# Substitutions in a minibinder against a DUF4373 domain-containing protein

The starting design is a 65-residue, three-helix minibinder that rests mainly through its third helix on the target, a DUF4373 domain-containing protein from Bacteroidaceae. All structures and binding effects here are computed and would need confirming by experiment.

Target sequence: MKSVISDNKIIPFLPCYNVRTSQLHETKVSDLKTVYGCNGYAVYDYIENEIFRTGNHSLYWCKNMLCRVADYWALSPEEVEKIVEYCIQVDLFNAELYTKYHILTSAEIRQQYNNAGFFMAVNS

Starting binder: MLYEIFSKMTSDELRVLRREAARAFRRLKRIPSGKKSDAQWDRQEYHIGSIGIVDEILDDRAAAA

In silico complex, binder last:
């Protein structure tokens, strides 16, 4: 990561290893891969990366975002919608926050932000 | 419900609301995540939702114009 790398390089290249990933979270991701295959994981991964890329801890879920994810992976919007609904149902994304604010996030994502933010502050 | 409330506001009112929500979000984001209270997290997430709703409404209005 070069000049974009200084202040913005921290966010696009977060050292997001699965250090804080729970065994339950890994089971949920594995089940997602079993039910929806590579497409399921790809959609989840794209959304997670967008959350980290923006630095907002969460992502507003709307038709424009749905279509962008679908276009990126060459999937139908209907399949993306089903995958996201599954992720909410199994608590890969927080259902309460989705209901209240129409946003996608999770406790795992928030913890990864805590670790990355704390790590960056200590090392800077 | 929040979408329905915002959809009754004028576009100028929505732009003001969006600006204030963005400012409030940036202040909350500066609080270290490990020190952020549950209420502060909920307010931060509320502001992200609010910004998204405003942007969706304004986009819809622009497309209809």
């Amino acid at each position: 990561m070069k000049s974009v790398i200084s202040d913005n390089k921290i966010i696009p290249f977060l050292p997001c290893y699965n250090v804080r990933t729970s065994q339950l979270h890994e089971t949920k991701v594995s089940d997602l891969k079993t039910v929806y295959g590579c497409n399921g994981y790809a959609v989840y991964d794209y959304i997670e990366n967008e959350i980290f890329r923006t630095g907002n801890h969460s992502l507003y879920w709307c038709k424009n975002m749905l279509c962008r994810v679908a276009d990126y992976w060459a999937l139908s919007p209907e399949e993306v919608e089903k995958i996201v609904e599954y992720c909410i149902q199994v608590d890969l994304f927080n259902a309460e926050l989705y209901t209240k604010y129409h946003i996608l996030t999770s406790a795992e994502i928030r913890q990864q932000y805590n670790n990355a933010g704390f790590f960056m502050a200590v090392n800077s | 419900m929040l979408y329905e409330i915002f959809s009754k506001m004028t576009s100028d009112e929505l732009r003001v609301l969006r600006r204030e929500a963005a400012r409030a979000f940036r202040r909350l984001k500066r609080i270290p995540s490990g020190k952020k209270s549950d209420a502060q997290w909920d307010r931060q997430e509320y502001h992200i939702g609010s910004i998204g709703i405003v942007d969706e409404i304004l986009d819809d209005r622009a497309a209809a114009a």

Along helix 3, binder D42, E45 and Y46 gather around target Y101, while binder W41, Q44, I48, I53 and E56 follow the target loop from N56 to Y60. Binder F25 and K29 reach the same loop from helix 2.

## 1. D42M and G52W

In helix 3, binder D42 forms a salt bridge with target K100 and a hydrogen bond with Y101, while binder G52 grazes target Y60. Do D42M and G52W together impair predicted binding?

Result: Yes, predicted binding is impaired, and no reliable pose emerges. Lost polar contacts or added bulk could be responsible.

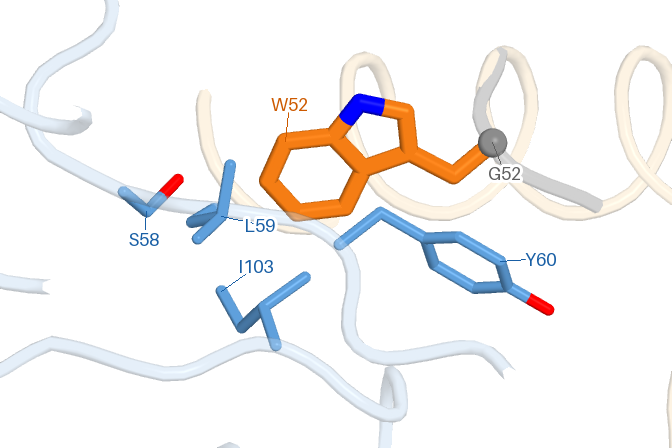
G52W overlaid on the earlier pose near target S58, L59, Y60 and I103, with the old side chain gray, the new one orange and target residues blue. Each close-up shows one of several predicted models, with close polar atoms joined by dashes; the text goes by what most predictions agree on, which may be fewer bonds.

## 2. Q44L and G52N

Binder Q44 hydrogen-bonds to target H57, and binder G52 lies beside target Y60. Weaker or stronger: the binder with Q44L and G52N?

Result: Much weaker in the prediction, with no dependable placement. Leucine cannot keep the hydrogen bond and asparagine may crowd the target loop, but this variant cannot separate the effects.

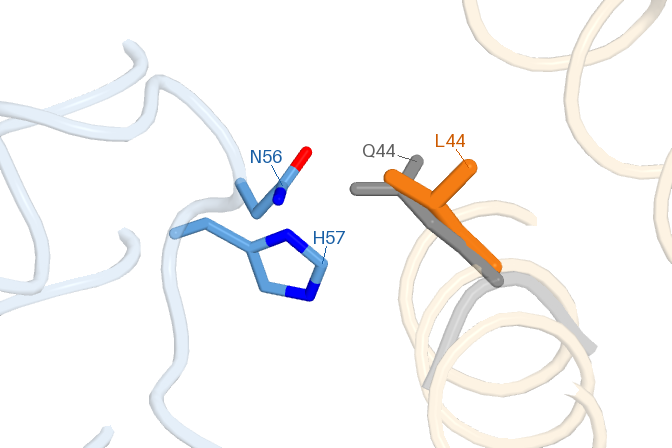
Q44L beside target N56 and H57.

## 3. I53F

Binder I53, in helix 3, rests against target Y60. Is I53F a good idea or a bad idea for binding?

Result: A bad idea; predicted binding drops sharply and the pose becomes uncertain. The rigid ring may need more room than this spot offers.

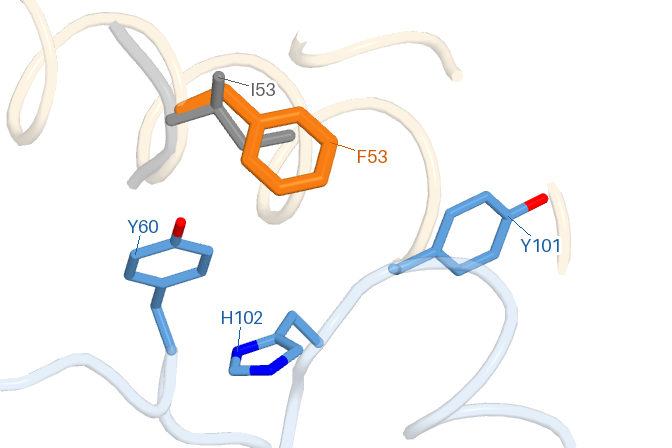
I53F overlaid on the earlier pose, with target Y60, Y101 and H102.

## 4. M1T and I48F

Binder M1, at the chain's start, has no lasting target contact, and I48 in helix 3 touches target N56. Would M1T and I48F make the binder better?

Result: Probably, yes; computed binding improves, and both substitutions carry forward. F48 keeps target N56 and adds S58, L59, Y60 and I103. Binder K29 gains a hydrogen bond to target N56, and binder S33 meets target Y113. The ring's broad coverage of the loop is a plausible cause, though neither substitution is tested alone.

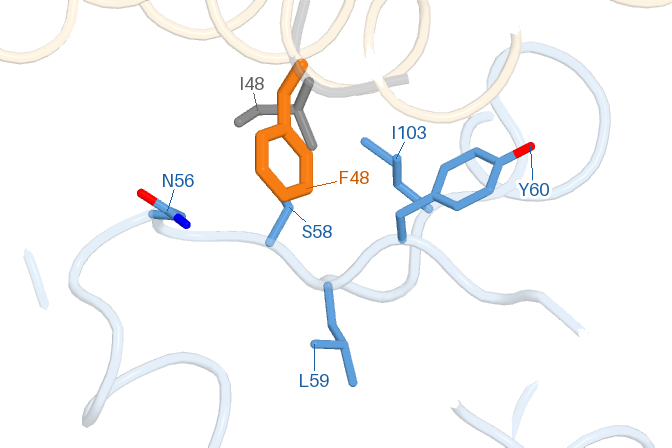
I48F among target N56, S58, L59, Y60 and I103.

## 5. G49M

Binder G49, in helix 3, lightly brushes target Y60, Y101 and I103. Suppose G49M were introduced: what would happen to binding?

Result: It would probably weaken greatly, and the model cannot place the binder reliably. Glycine likely lets the helix approach more closely than methionine allows.

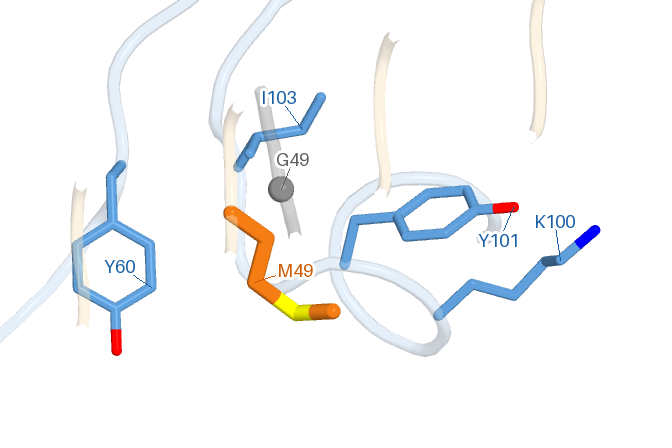
G49M with target Y60, K100, Y101 and I103.

## 6. G52N

The backbone of binder G52 now hydrogen-bonds to target Y60. If G52N were the only difference from the best design so far, would binding remain the same?

Result: No, it is predicted to fall steeply. N52 leans on target Y60, but the backbone hydrogen bond is gone, suggesting that a side chain here obstructs the tyrosine's approach.

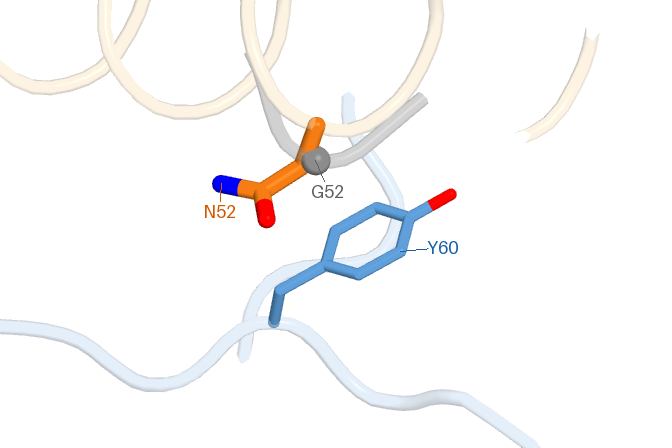
G52N next to target Y60.

## 7. G49I

Binder G49 still sits just within reach of target Y60, Y101 and I103. Does G49I impair binding?

Result: Yes, predicted binding is severely impaired, with no trustworthy pose. Branched isoleucine and flexible methionine both fare badly, which points to a lack of space.

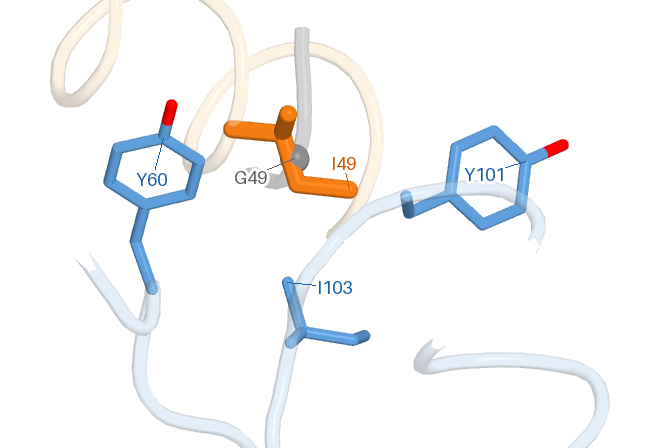
G49I facing target Y60, Y101 and I103.

## 8. R30G and W41Y

Binder R30, in helix 2, makes no consistent target contact, while W41 in helix 3 lies against target H57 and R110. Weaker or stronger: the binder with R30G and W41Y?

Result: Far weaker, as modelled. Y41 keeps target R110 and hydrogen-bonds to N114 but loses H57. Binder E45 gains a hydrogen bond to target S58, and binder S33 leaves target Y113. The smaller ring may cover too little, or glycine may destabilize helix 2.

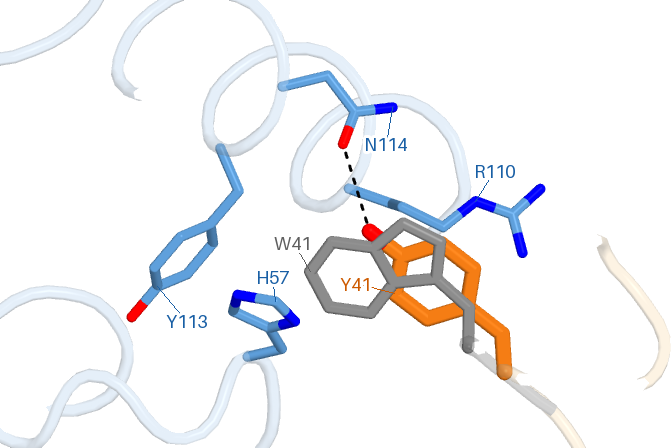
W41Y with target H57, R110, Y113 and N114.

## 9. I53A

Binder I53 now presses against target Y60 and Y101. Is I53A a good idea or a bad idea for binding?

Result: A good idea; predicted affinity rises, and I53A is kept. A53 only skims target Y60, but binder D42 settles against target Y101, binder E56 reaches target C62, and binder D59 hydrogen-bonds to target N64. Trimming one side chain seems to let the whole helix sit closer.

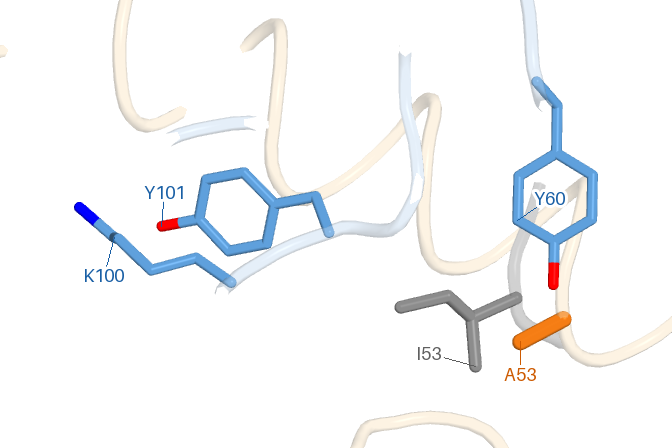
I53A near target Y60, K100 and Y101.

## 10. L2Q and G52M

Binder L2, in helix 1, contacts target Y101, and binder G52 brushes target Y60. Would L2Q and G52M make the binder better?

Result: Probably not; it looks far worse in the prediction, and its pose is unresolved. Crowding at position 52 would fit the earlier variants, though replacing leucine with polar glutamine may also contribute.

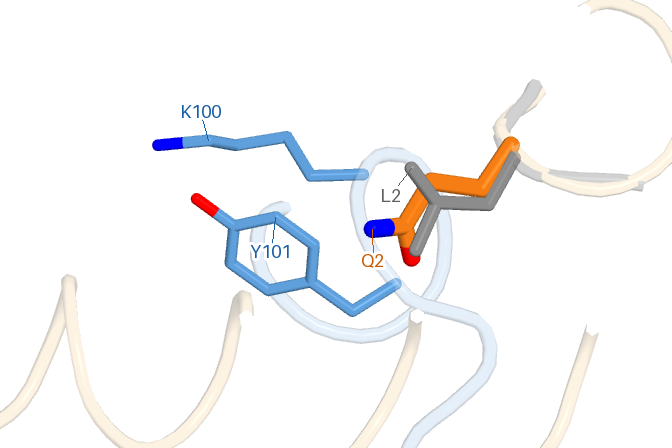
L2Q beside target K100 and Y101.

## 11. Y46F

Binder Y46, in helix 3, lies against target Y101. Suppose Y46F removed its hydroxyl group: what would happen to binding?

Result: It would probably weaken a great deal. The binder shifts, F46 has no stable target contact, and binder E45 loses a salt bridge to target R110. Y46 shows no hydrogen bond to the target, so the contacts do not explain why the hydroxyl matters.

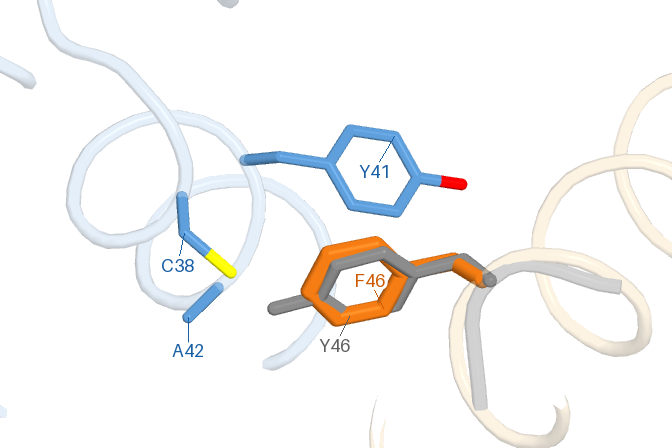
Y46F with the earlier binder overlaid on the variant's pose, showing target C38, Y41 and A42.

## 12. D42W

Binder D42 pairs with target K100 and both touches and hydrogen-bonds to target Y101. If D42W were the only difference from the best design so far, would binding stay the same?

Result: No, computed binding decreases sharply. W42 contacts target E96, L97 and Y101 but loses the polar links. Binder E45 gives up target Y101 and R110 and bonds to S58, while binder D38 pairs with target R110. Extra surface apparently cannot replace a well-placed charge.

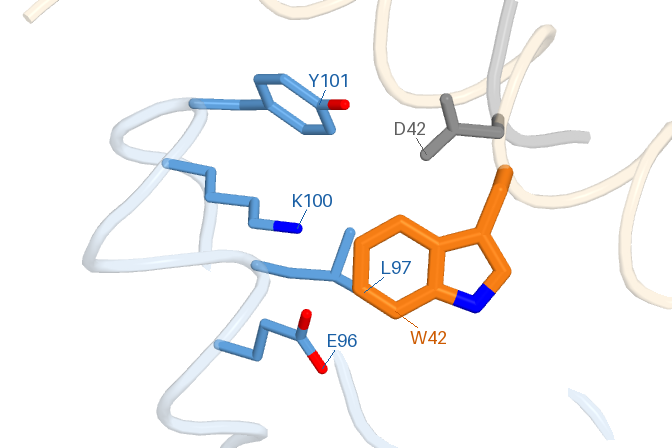
D42W among target E96, L97, K100 and Y101.

## 13. D42L

Binder D42 holds target K100 and Y101 through its carboxylate, and leucine has a similar shape without the charge. Does D42L impair binding?

Result: Yes, predicted binding is impaired. L42 scarcely reaches target L97 and Y101. Binder E45 loses both of these and target R110 while bonding to S58, and binder D38 again takes up target R110. This supports the inference that aspartate's polar bonds matter and help position its neighbors.

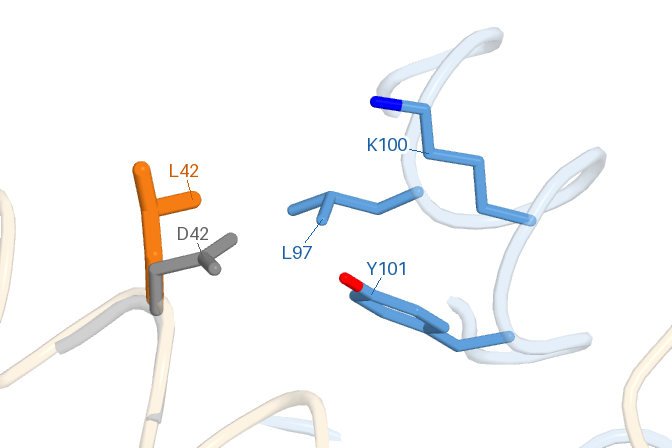
D42L near target L97, K100 and Y101.

## 14. A53W

Binder A53 makes only glancing contact with target Y60. Weaker or stronger: the binder with A53W?

Result: Weaker, by prediction. W53 hydrogen-bonds to target Y60 and lies against Y60, Y101 and H102. However, binder L2 loses target Y101, and binder E56 no longer rests on target Y60 and C62. Bulk here seems to buy local contacts at the expense of the wider fit.

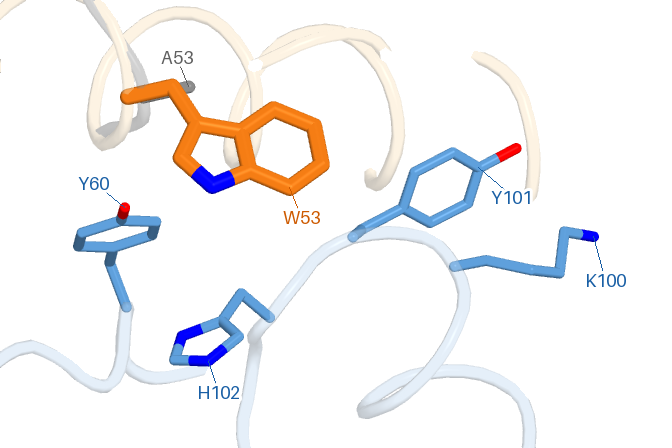
A53W with target Y60, K100, Y101 and H102.

## 15. E45F

Binder E45, in helix 3, lies along target L97, Y101 and I103 and forms a salt bridge with R110. Is E45F a good idea or a bad idea for binding?

Result: A good idea; modelled affinity rises, making this the best design so far. F45 gives up the salt bridge but touches all the same target residues, plus S58 and T105. This largely hydrophobic patch probably suits a ring better than a carboxylate, which is costly to remove from water.

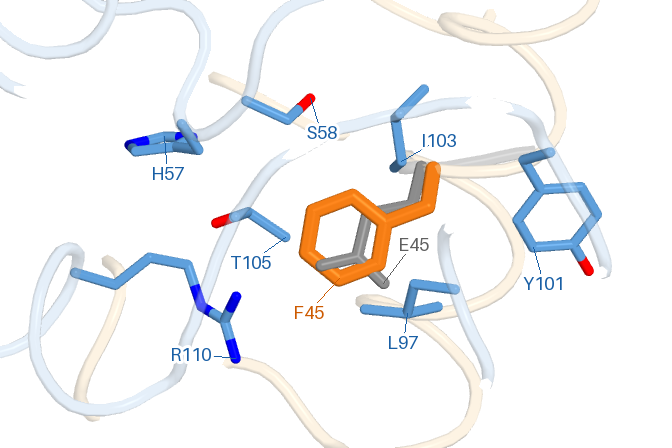
E45F amid target H57, S58, L97, Y101, I103, T105 and R110.

## 16. F45W

Binder F45 nestles among target S58, L97, Y101, I103, T105 and R110. Would F45W make the binder better?

Result: Probably not; predicted binding looks worse. W45 loses target T105 and R110, although binder K29 gains a hydrogen bond to the backbone of target G55. The larger ring likely matches the patch's shape less well.

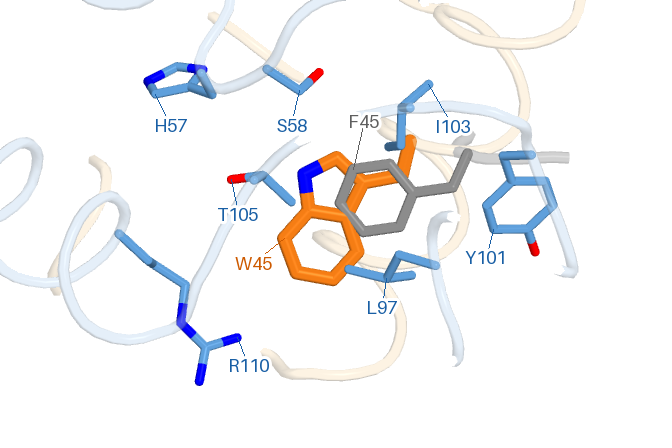
F45W amid target H57, S58, L97, Y101, I103, T105 and R110.

## The final design and what the target wants

The best design overall carries M1T, E45F, I48F and I53A. It is predicted to bind far better than the start, with a confidently modelled interface.

Final binder: TLYEIFSKMTSDELRVLRREAARAFRRLKRIPSGKKSDAQWDRQFYHFGSIGAVDEILDDRAAAA

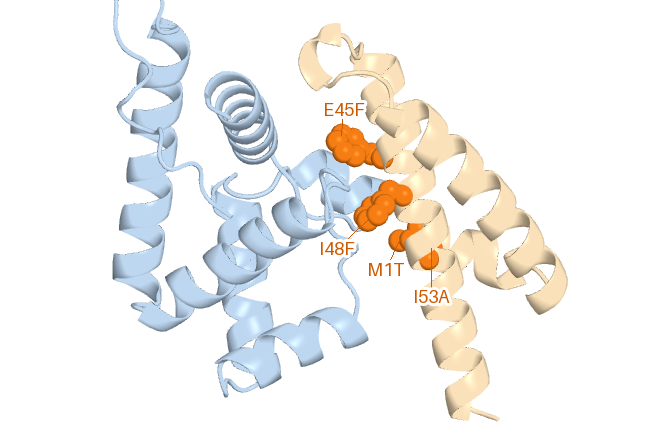
The final complex, with the target pale blue, the binder pale orange and side chains that differ from the start as orange spheres.

The predictions favor a closely seated helix 3 with phenylalanine at binder positions 45 and 48, the first covering the target patch around L97, Y101 and I103, the second the target loop from N56 to Y60. They favor keeping binder D42 for its polar bonds to target K100 and Y101, and tyrosine at binder position 46. Binder L2, W41 and Q44 also look worth keeping, though each is changed only alongside another substitution.

Where the helix passes target Y60, the predictions favor small residues: glycine at binder positions 49 and 52, and alanine at 53. They argue against filling those spaces, making position 42 hydrophobic, or enlarging position 45 to tryptophan.